# Antibody Fv edits against a MazEF endonuclease toxin

The target was the mRNA-degrading endonuclease toxin of a MazEF toxin-antitoxin module from Streptosporangiaceae.

Target sequence: MSPGDVWIVKHPVYGSEQVVLLSGALYNRQARVVFAAPVRTLVDSQGYSVPLSRGGYAAIDSMRMLAREDLIEQAGRLEEMDVTQIKIVLSVIFDLDID

Starting Fv, numbered sequentially along each chain: VH: QVQLQQSGAELVKPGASVKLSCKASGYTFTEFAMYWVKQRPGQGLEWIGEIYPGDGKTNFNEKFKSKATLTVDKSSSTAYMQLSSLTSEDSAVYYCTRPPWFLYWGQGTLVTVSA VL: DIQMTQSPASLSVSVGETVTITCRASENIIKFLAWYQQKQGKSPQLLVYAASKLLDGVPSRFSGSGSGTQYSLKINSLQSEDFGSYYCQHHFNGISTFGGGTKLEIK

Predicted structure:
């Protein structure tokens, strides 16, 4: 499980939703929870959203923790361009210097 | 294959309005923003604004808020930009373009404002 | 609003030379910067995104670099097809600004 992997996950209201994983592969191997952002088809122009090459957007500022058991199935993986943009947005949100 | 097909060149008089079109194909129109860019000869590129076809929301460069109106027709997968009260400063090539970044561009529409 | 100052405005060079185009942002843009090439009579084409990532199919003689407020596009061993105009661009959260452009001409 790596950043940019797209999963179908359990949702307490809608039964399931599509998310993109944000947390790193080394962290995910041993962690009980992973960090992910929802993938949506209607973009909110006011949010920290990343438009995806495959369509829709990742709402990065709506990220949440997910238990590993809530991951139902992998639905794909984002392109490198999308993952790069997500990492930059995360750096803005968390005030990180990246090189 | 993503394609953005823009309407043909326009020759218009000062004070008139013009409506430019950008027909999208090869993707789900409502899942992406559409951007509009102006290029005057020797002046480079200027971002005009953007529209989100799913809900019709727009954001504008402040310079163009009173000049440009952005709309969409979801049934035809077409974005429109209307330019009002035309002057010689509006003579330019106008592009539509789509994310990620500004990866996909239309071929441009030349607008010439001439008395 | 973020301002992008691009230099030089024009450059006259020969095939085989190495050129560097610079772009300065009025504030830290955290690598939200792209570079575009525009050939005469054509639409702009994305070359570099996220300051330094080459789009697939772009020749390796192109390279982007920089961070903070200072960014550069370098073209090593210029080829005849590289003449045209180049633009830097910042785009984040519904705001986009282009640099003034650099016209690259054959000497």
């Amino acid at each position: 499980m790596s950043p940019g992997d797209v999963w179908i996950v359990k949702h307490p209201v809608y039964g399931s939703e599509q998310v993109v994983l944000l947390s790193g592969a080394l962290y995910n191997r041993q962690a009980r929870v992973v960090f992910a952002a929802p993938v949506r088809t209607l973009v909110d122009s006011q949010g920290y959203s990343v438009p995806l090459s495959r369509g829709g957007y990742a709402a990065i500022d709506s990220m949440r923790m997910l238990a590993r058991e809530d991951l139902i199935e992998q639905a794909g993986r984002l392109e490198e361009m999308d993952v790069t943009q997500i990492k930059i947005v995360l750096s803005v949100i968390f005030d990180l210097d990246i090189d | 294959q993503v394609q953005l097909q823009q309407s043909g060149a326009e020759l218009v008089k000062p004070g008139a309005s013009v409506k430019l079109s950008c027909k999208a194909s090869g993707y789900t129109f409502t899942e992406f923003a559409m951007y509009w860019v102006k290029q005057r000869p020797g002046q480079g590129l200027e971002w005009i604004g953007e529209i989100y076809p799913g809900d019709g929301k727009t954001n504008f460069n402040e310079k163009f808020k009173s000049k440009a109106t952005l709309t969409v027709d979801k049934s035809s997968s077409t974005a429109y930009m209307q330019l009002s009260s035309l002057t010689s400063e509006d003579s330019a090539v106008y592009y539509c373009t789509r994310p990620p970044w500004f990866l996909y561009w239309g071929q441009g529409t030349l607008v010439t404002v001439s008395a | 609003d973020i301002q992008m100052t691009q230099s030089p405005a024009s450059l006259s060079v020969s095939v085989g030379e190495t050129v560097t185009i610079t772009c300065r942002a009025s504030e830290n843009i955290i690598k939200f910067l792209a570079w575009y090439q525009q050939k005469q009579g054509k639409s702009p084409q994305l070359l570099v995104y996220a300051a330094s990532k080459l789009l697939d199919g772009v020749p390796s003689r192109f390279s982007g670099s920089g961070s903070g407020t200072q960014y550069s596009l370098k073209i090593n061993s210029l080829q005849s097809e590289d003449f045209g105009s180049y633009y830097c661009q910042h785009h984040f959260n519904g705001i986009s600004t282009f640099g003034g452009g650099t016209k690259l001409e054959i000497k």

All structures and binding effects described here were computed, not measured.

## 1. Heavy-chain E31D

Computed binding went down with heavy-chain E31D. In CDR-H1, E31 had only grazed target R54 and G55, whereas D31 formed a backbone-to-backbone hydrogen bond with target G56. The edit kept the negative charge and shortened the side chain. Such a bond needs no particular side chain, and its appearance did not explain the decline. The starting design remained the baseline.

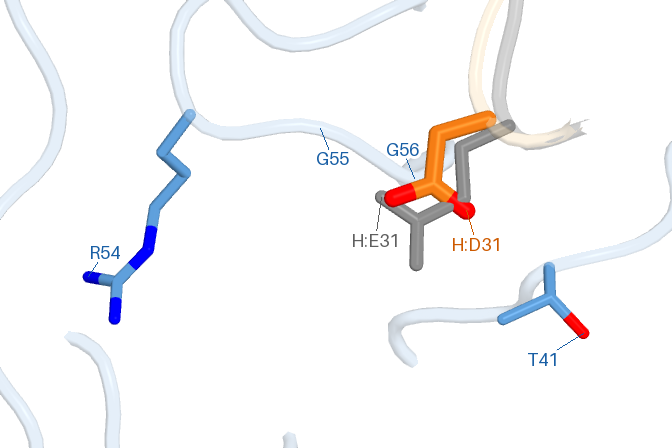
Heavy-chain E31D near target T41, R54, G55 and G56, with the old side chain in gray, the new one in orange and target residues in blue. Only one of the repeated predictions is pictured each time, with dashes for its possible hydrogen bonds; the text goes by what most predictions agree on, which may be fewer bonds.

## 2. Heavy-chain F32H and light-chain N93F

The mutant combining heavy-chain F32H with light-chain N93F was predicted to bind about as tightly as the baseline. In CDR-H1, F32 had rested against target S53, while the smaller, more polar H32 lay against G55. In CDR-L3, N93 had skimmed target S45, Q46 and G47, and the phenyl ring replacing it packed against Y48, S49, V50 and V89. The added nonpolar contact brought no net benefit, although the effects of the two edits could not be separated. Neither was kept.

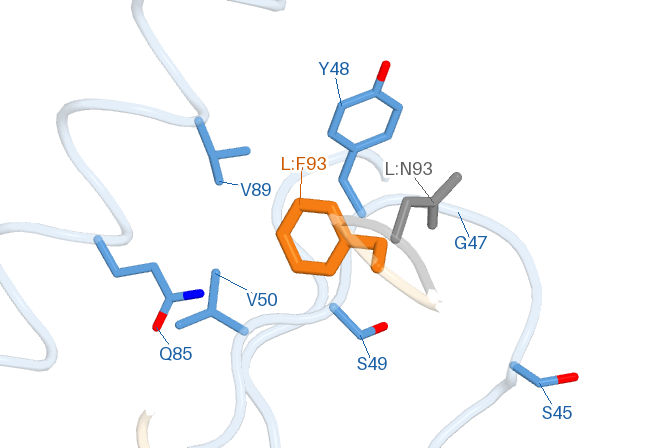
Light-chain N93F with target S45, G47, Y48, S49, V50, Q85 and V89.

## 3. Heavy-chain P99F

Heavy-chain P99F was predicted to bind far more weakly. P99, in CDR-H3, had no persistent contact with the target, yet the mutant could not be placed on the target with confidence. Proline restricts the backbone, so it may have shaped the loop that presented heavy-chain P100 and W101 to target M81. The phenyl ring may also have been too bulky. The edit was discarded.

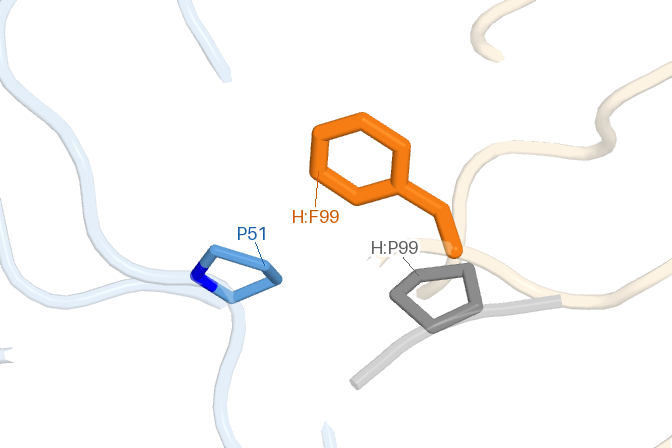
Heavy-chain P99F near target P51, with the mutant superposed on the baseline pose.

## 4. Heavy-chain F102W

With heavy-chain F102W, computed binding was essentially unchanged. Neither the phenylalanine nor the larger tryptophan at this CDR-H3 position touched the target consistently. The extra aromatic surface apparently had no target partner, and the baseline was retained.

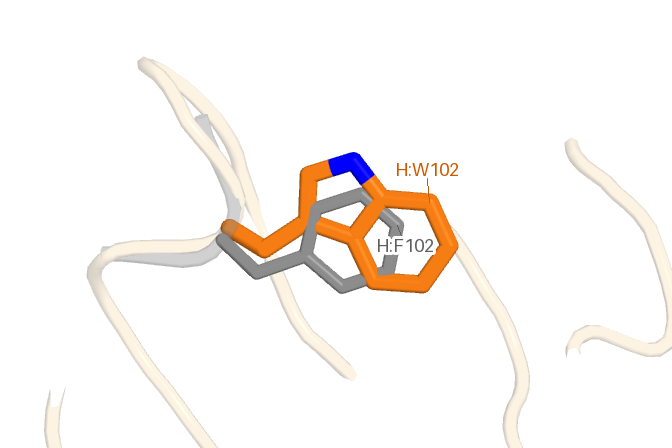
Heavy-chain F102W, with the baseline superposed on the new pose and no target residue close enough to be drawn.

## 5. Heavy-chain P99M

Computed binding fell sharply with heavy-chain P99M. The CDR-H3 proline had lacked a stable target contact, and the methionine mutant yielded no reliable binding geometry. Since a flexible side chain fared like the aromatic one, ring bulk alone seemed an unlikely cause. Loss of the backbone constraint, or too little room for any longer residue, could account for both. P99 stayed in place.

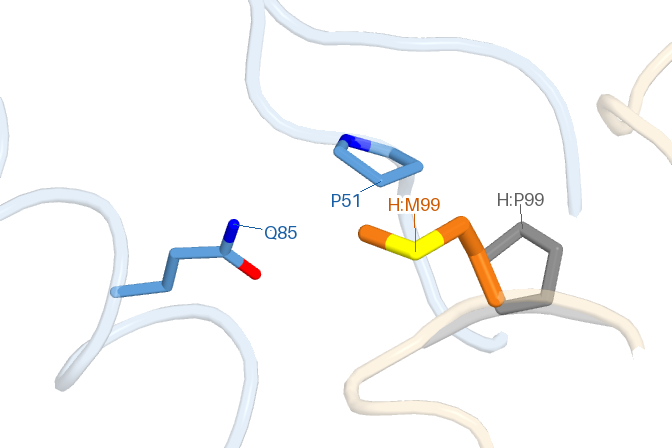
Heavy-chain P99M near target P51 and Q85, with the mutant superposed on the baseline pose.

## 6. Heavy-chain R98L/P99W

The heavy-chain R98L/P99W mutant was predicted to bind much more weakly than the baseline. Neither original CDR-H3 residue had engaged the target steadily, and the modelled placement of the mutant was uncertain. The edits removed a positive charge at the base of the loop and replaced the proline with the largest aromatic side chain. The result resembled the earlier proline substitutions, leaving the effect of R98L itself unknown. Both edits were dropped.

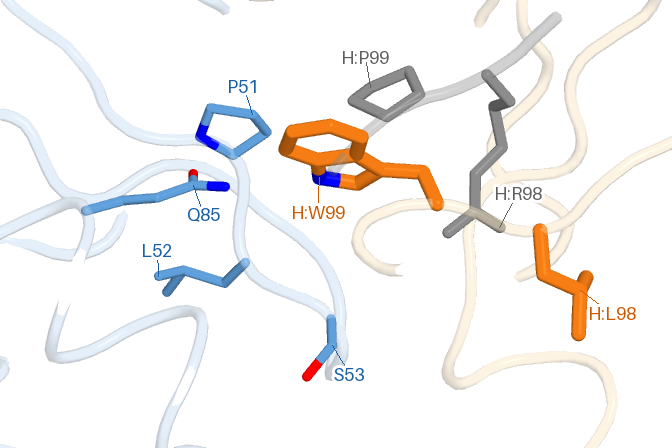
Heavy-chain R98L/P99W with target P51, L52, S53 and Q85.

## 7. Light-chain F92Y

Light-chain F92Y left computed binding about where it was. In CDR-L3, F92 had packed against target Y48 and V89, whereas Y92, which added a hydroxyl group, hydrogen-bonded to the backbone of G47. Nearby, packing against target I88 passed from light-chain F32 to light-chain K31. The polar gain may simply have offset the lost nonpolar contact. The edit was not adopted.

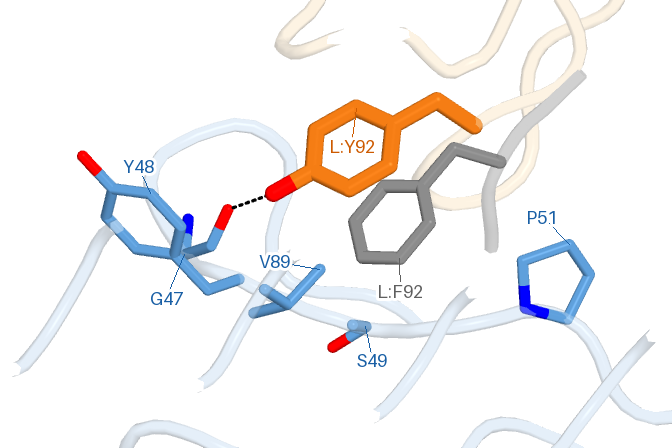
Light-chain F92Y with target G47, Y48, S49, P51 and V89, the baseline superposed on the new pose.

## 8. Heavy-chain D55V

Computed binding went up with heavy-chain D55V. This CDR-H2 position made no lasting target contact as either aspartate or valine, so direct interactions did not explain the gain. Removing a negative charge might have suited a target with many acidic residues, or the branched valine might have altered the loop, but both explanations were speculative. This mutant became the baseline.

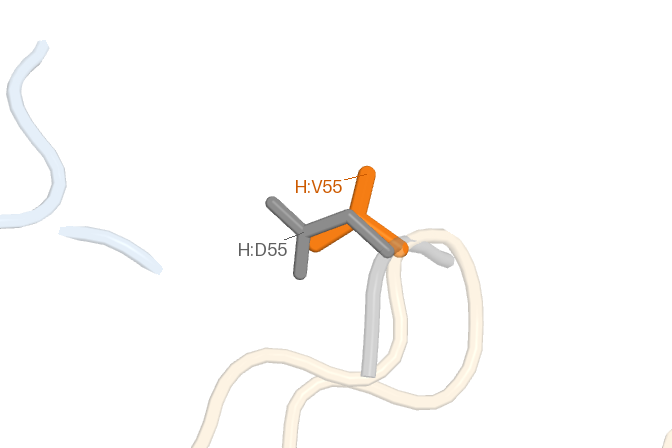
Heavy-chain D55V, with the preceding baseline superposed on the new pose and no target residue within drawing range.

## 9. Heavy-chain P99L

Heavy-chain P99L was predicted to bind more weakly. In the new baseline, P99 lay against target S53; L99 met P51 instead, and the Fv shifted on the target. Heavy-chain Y52 gained packing against target Y57. However, heavy-chain F32 left target E79, heavy-chain A33 lost its backbone hydrogen bond with target S53, and light-chain I30 left target Y48.

The penalty was milder than for the other replacements of P99, though on a different baseline. It again suggested that the compact, constrained proline helped position CDR-H3. The edit was set aside.

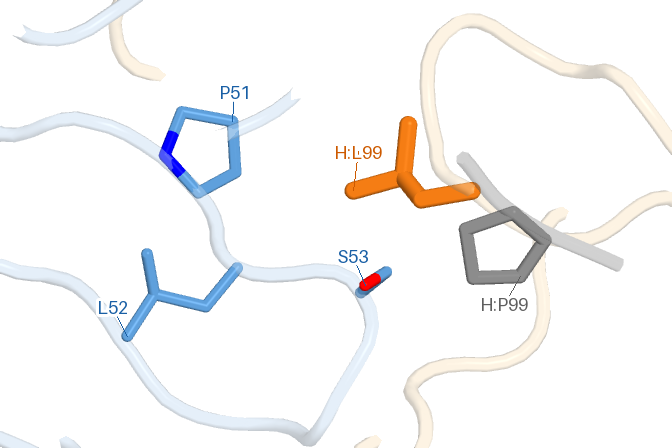
Heavy-chain P99L with target P51, L52 and S53.

## 10. Light-chain I30Y

The light-chain I30Y mutant was predicted to bind more tightly. In CDR-L1, I30 had packed against target Y48 and V92. Y30 kept the contact with V92, extended to S91 and D95, and hydrogen-bonded to D95. Tyrosine plausibly suited this junction of helix and acidic tail because it combines a ring for packing with a hydroxyl for polar pairing.

The pose also moved. Heavy-chain E31 and F32 settled against target G55, and E31 formed a backbone hydrogen bond with G56. Heavy-chain F32 lost its contact with target E79, and the hydrogen bonds from heavy-chain A33 to target S53 and from heavy-chain E50 to target Y57 disappeared. The gain therefore may not have been purely local. I30Y joined D55V in the baseline.

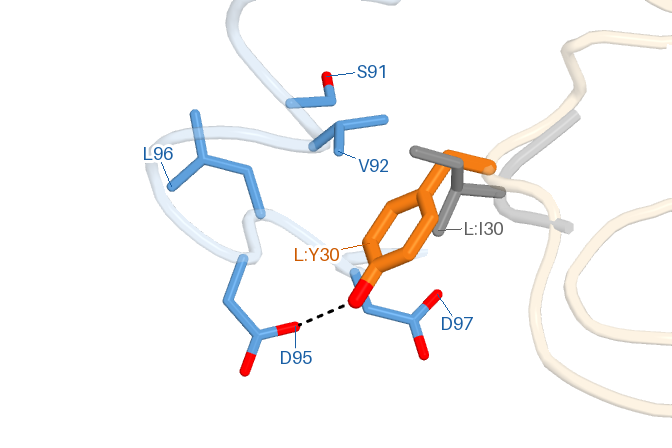
Light-chain I30Y with target S91, V92, D95, L96 and D97, the preceding baseline superposed on the new pose.

## 11. Light-chain F32W/K53E

With light-chain F32W/K53E, computed binding rose. In CDR-L1, F32 had contacted target Q85 and I88, while the broader W32 covered I88, V89 and V92, a nonpolar patch on the helix. In CDR-L2, K53 had formed a salt bridge with target E80 and packed against T84; E53 lost the bridge and only brushed T84. Contacts from heavy-chain Y52 to target D44 and from light-chain F92 to target V92 were also lost.

The indole could have outweighed these losses by burying more hydrophobic surface, but neither edit was tested alone, so neither could be credited. Both were carried forward.

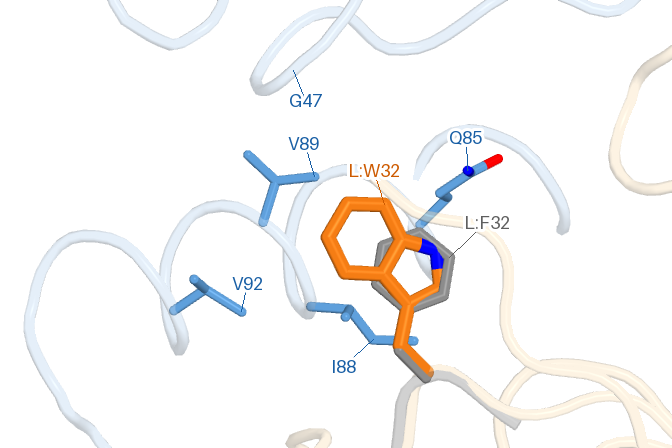
Light-chain F32W with target G47, Q85, I88, V89 and V92.

## 12. Light-chain Y30I

Computed binding dropped steeply with light-chain Y30I, which restored the starting residue. Y30 had packed against target S91, V92, D95 and L96 and hydrogen-bonded to D95. The shorter isoleucine, lacking a hydroxyl, made only glancing contact with I88 and V92.

The losses spread: heavy-chain P100 left target S53, heavy-chain W101 left I88, and light-chain W32 left V92. New contacts from heavy-chain A33 and Y52 to target Y57, and from light-chain F92 to V92, did not compensate. This single edit suggested that Y30 helped hold the wider interface in register, and the baseline kept it.

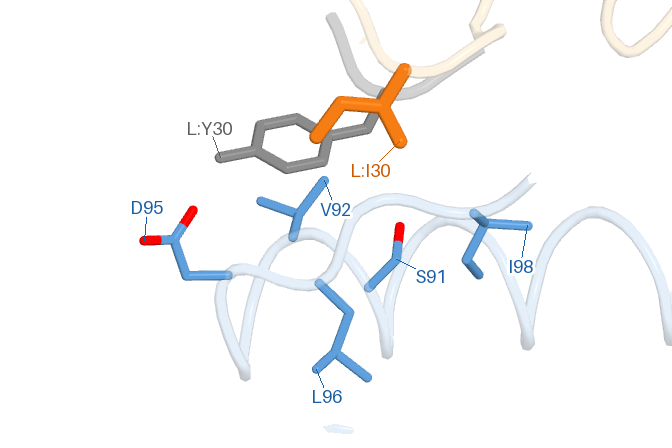
Light-chain Y30I with target S91, V92, D95, L96 and I98.

## 13. Heavy-chain L103Q

Heavy-chain L103Q had no appreciable effect on computed binding. L103, at the end of CDR-H3, had no regular target partner, and Q103 just reached target M81. So marginal a contact between a polar amide and a nonpolar side chain probably offered little. The baseline was unchanged.

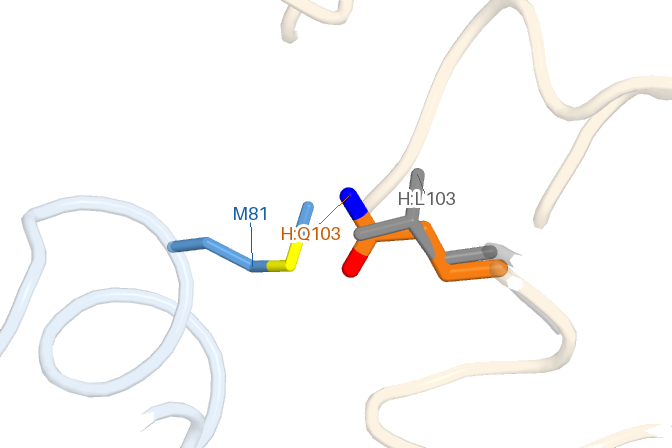
Heavy-chain L103Q near target M81.

## 14. Heavy-chain L103Q and light-chain N93F

Combining heavy-chain L103Q with light-chain N93F gave a mutant predicted to bind much like the baseline. Q103 again only grazed target M81. In this baseline, light-chain N93 lay against target G47 and hydrogen-bonded to its backbone; F93 gave up those interactions and packed against Y48, S49 and V89. Because L103Q alone had been neutral, N93F was probably near neutral too, exchanging a polar contact for nonpolar ones. Neither edit was retained.

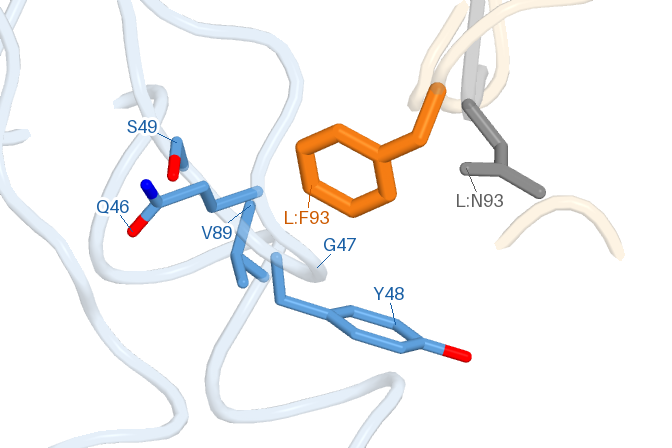
Light-chain N93F with target Q46, G47, Y48, S49 and V89.

## 15. Heavy-chain K57H

Computed binding held roughly steady with heavy-chain K57H. In CDR-H2, K57 had lightly touched target D44, S45 and Q46, and H57 skirted only D44. The lysine had formed no steady salt bridge with D44, which may explain why a shorter, mostly uncharged residue cost so little. The edit was not kept.

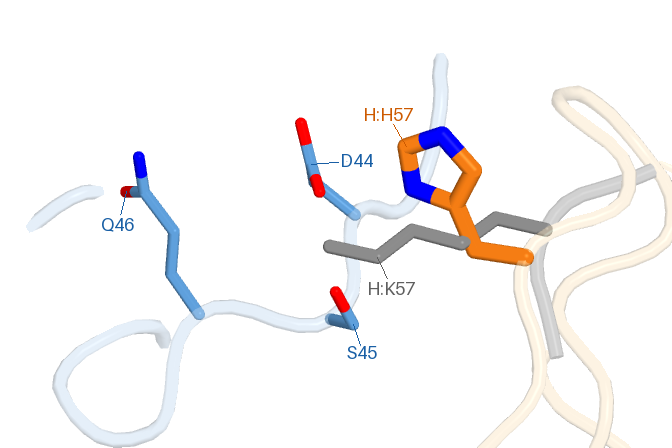
Heavy-chain K57H with target D44, S45 and Q46.

## Final design and target preferences

The best design carried heavy-chain D55V and light-chain I30Y/F32W/K53E. It was predicted to bind far more tightly than the starting Fv, with a confidently modelled interface.

Final sequence: VH: QVQLQQSGAELVKPGASVKLSCKASGYTFTEFAMYWVKQRPGQGLEWIGEIYPGVGKTNFNEKFKSKATLTVDKSSSTAYMQLSSLTSEDSAVYYCTRPPWFLYWGQGTLVTVSA VL: DIQMTQSPASLSVSVGETVTITCRASENIYKWLAWYQQKQGKSPQLLVYAASELLDGVPSRFSGSGSGTQYSLKINSLQSEDFGSYYCQHHFNGISTFGGGTKLEIK

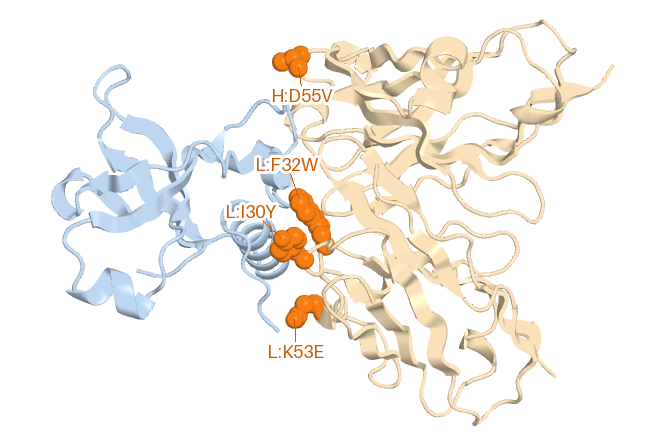
The final complex, with the target in pale blue, the Fv in pale orange and side chains differing from the start as orange spheres.

The predictions favored aromatic coverage of the target helix from M81 to V92. Heavy-chain W101 packed against M81, Q85 and I88, light-chain Y49 against M81 and T84, and light-chain W32 against I88, V89 and V92, although W32 was tested only alongside K53E. The clearest preference was for tyrosine at light-chain position 30, spanning the helix end and hydrogen-bonding to target D95. Beside it, light-chain K31 bonded to the backbone of target I98.

Around target P51 to G56, the models favored the compact heavy-chain P99/P100 pair, with heavy-chain E31 and F32 alongside. Near target G47 and Y48, light-chain positions 92 and 93 appeared to accept either nonpolar packing or a hydrogen bond to the target backbone. Valine was preferred to aspartate at heavy-chain position 55 for reasons the contacts did not reveal, while edits at heavy-chain positions 57, 102 and 103 made little difference.

The predictions argued against replacing heavy-chain P99 with a larger hydrophobic residue, returning light-chain Y30 to isoleucine, or shortening heavy-chain E31 to aspartate.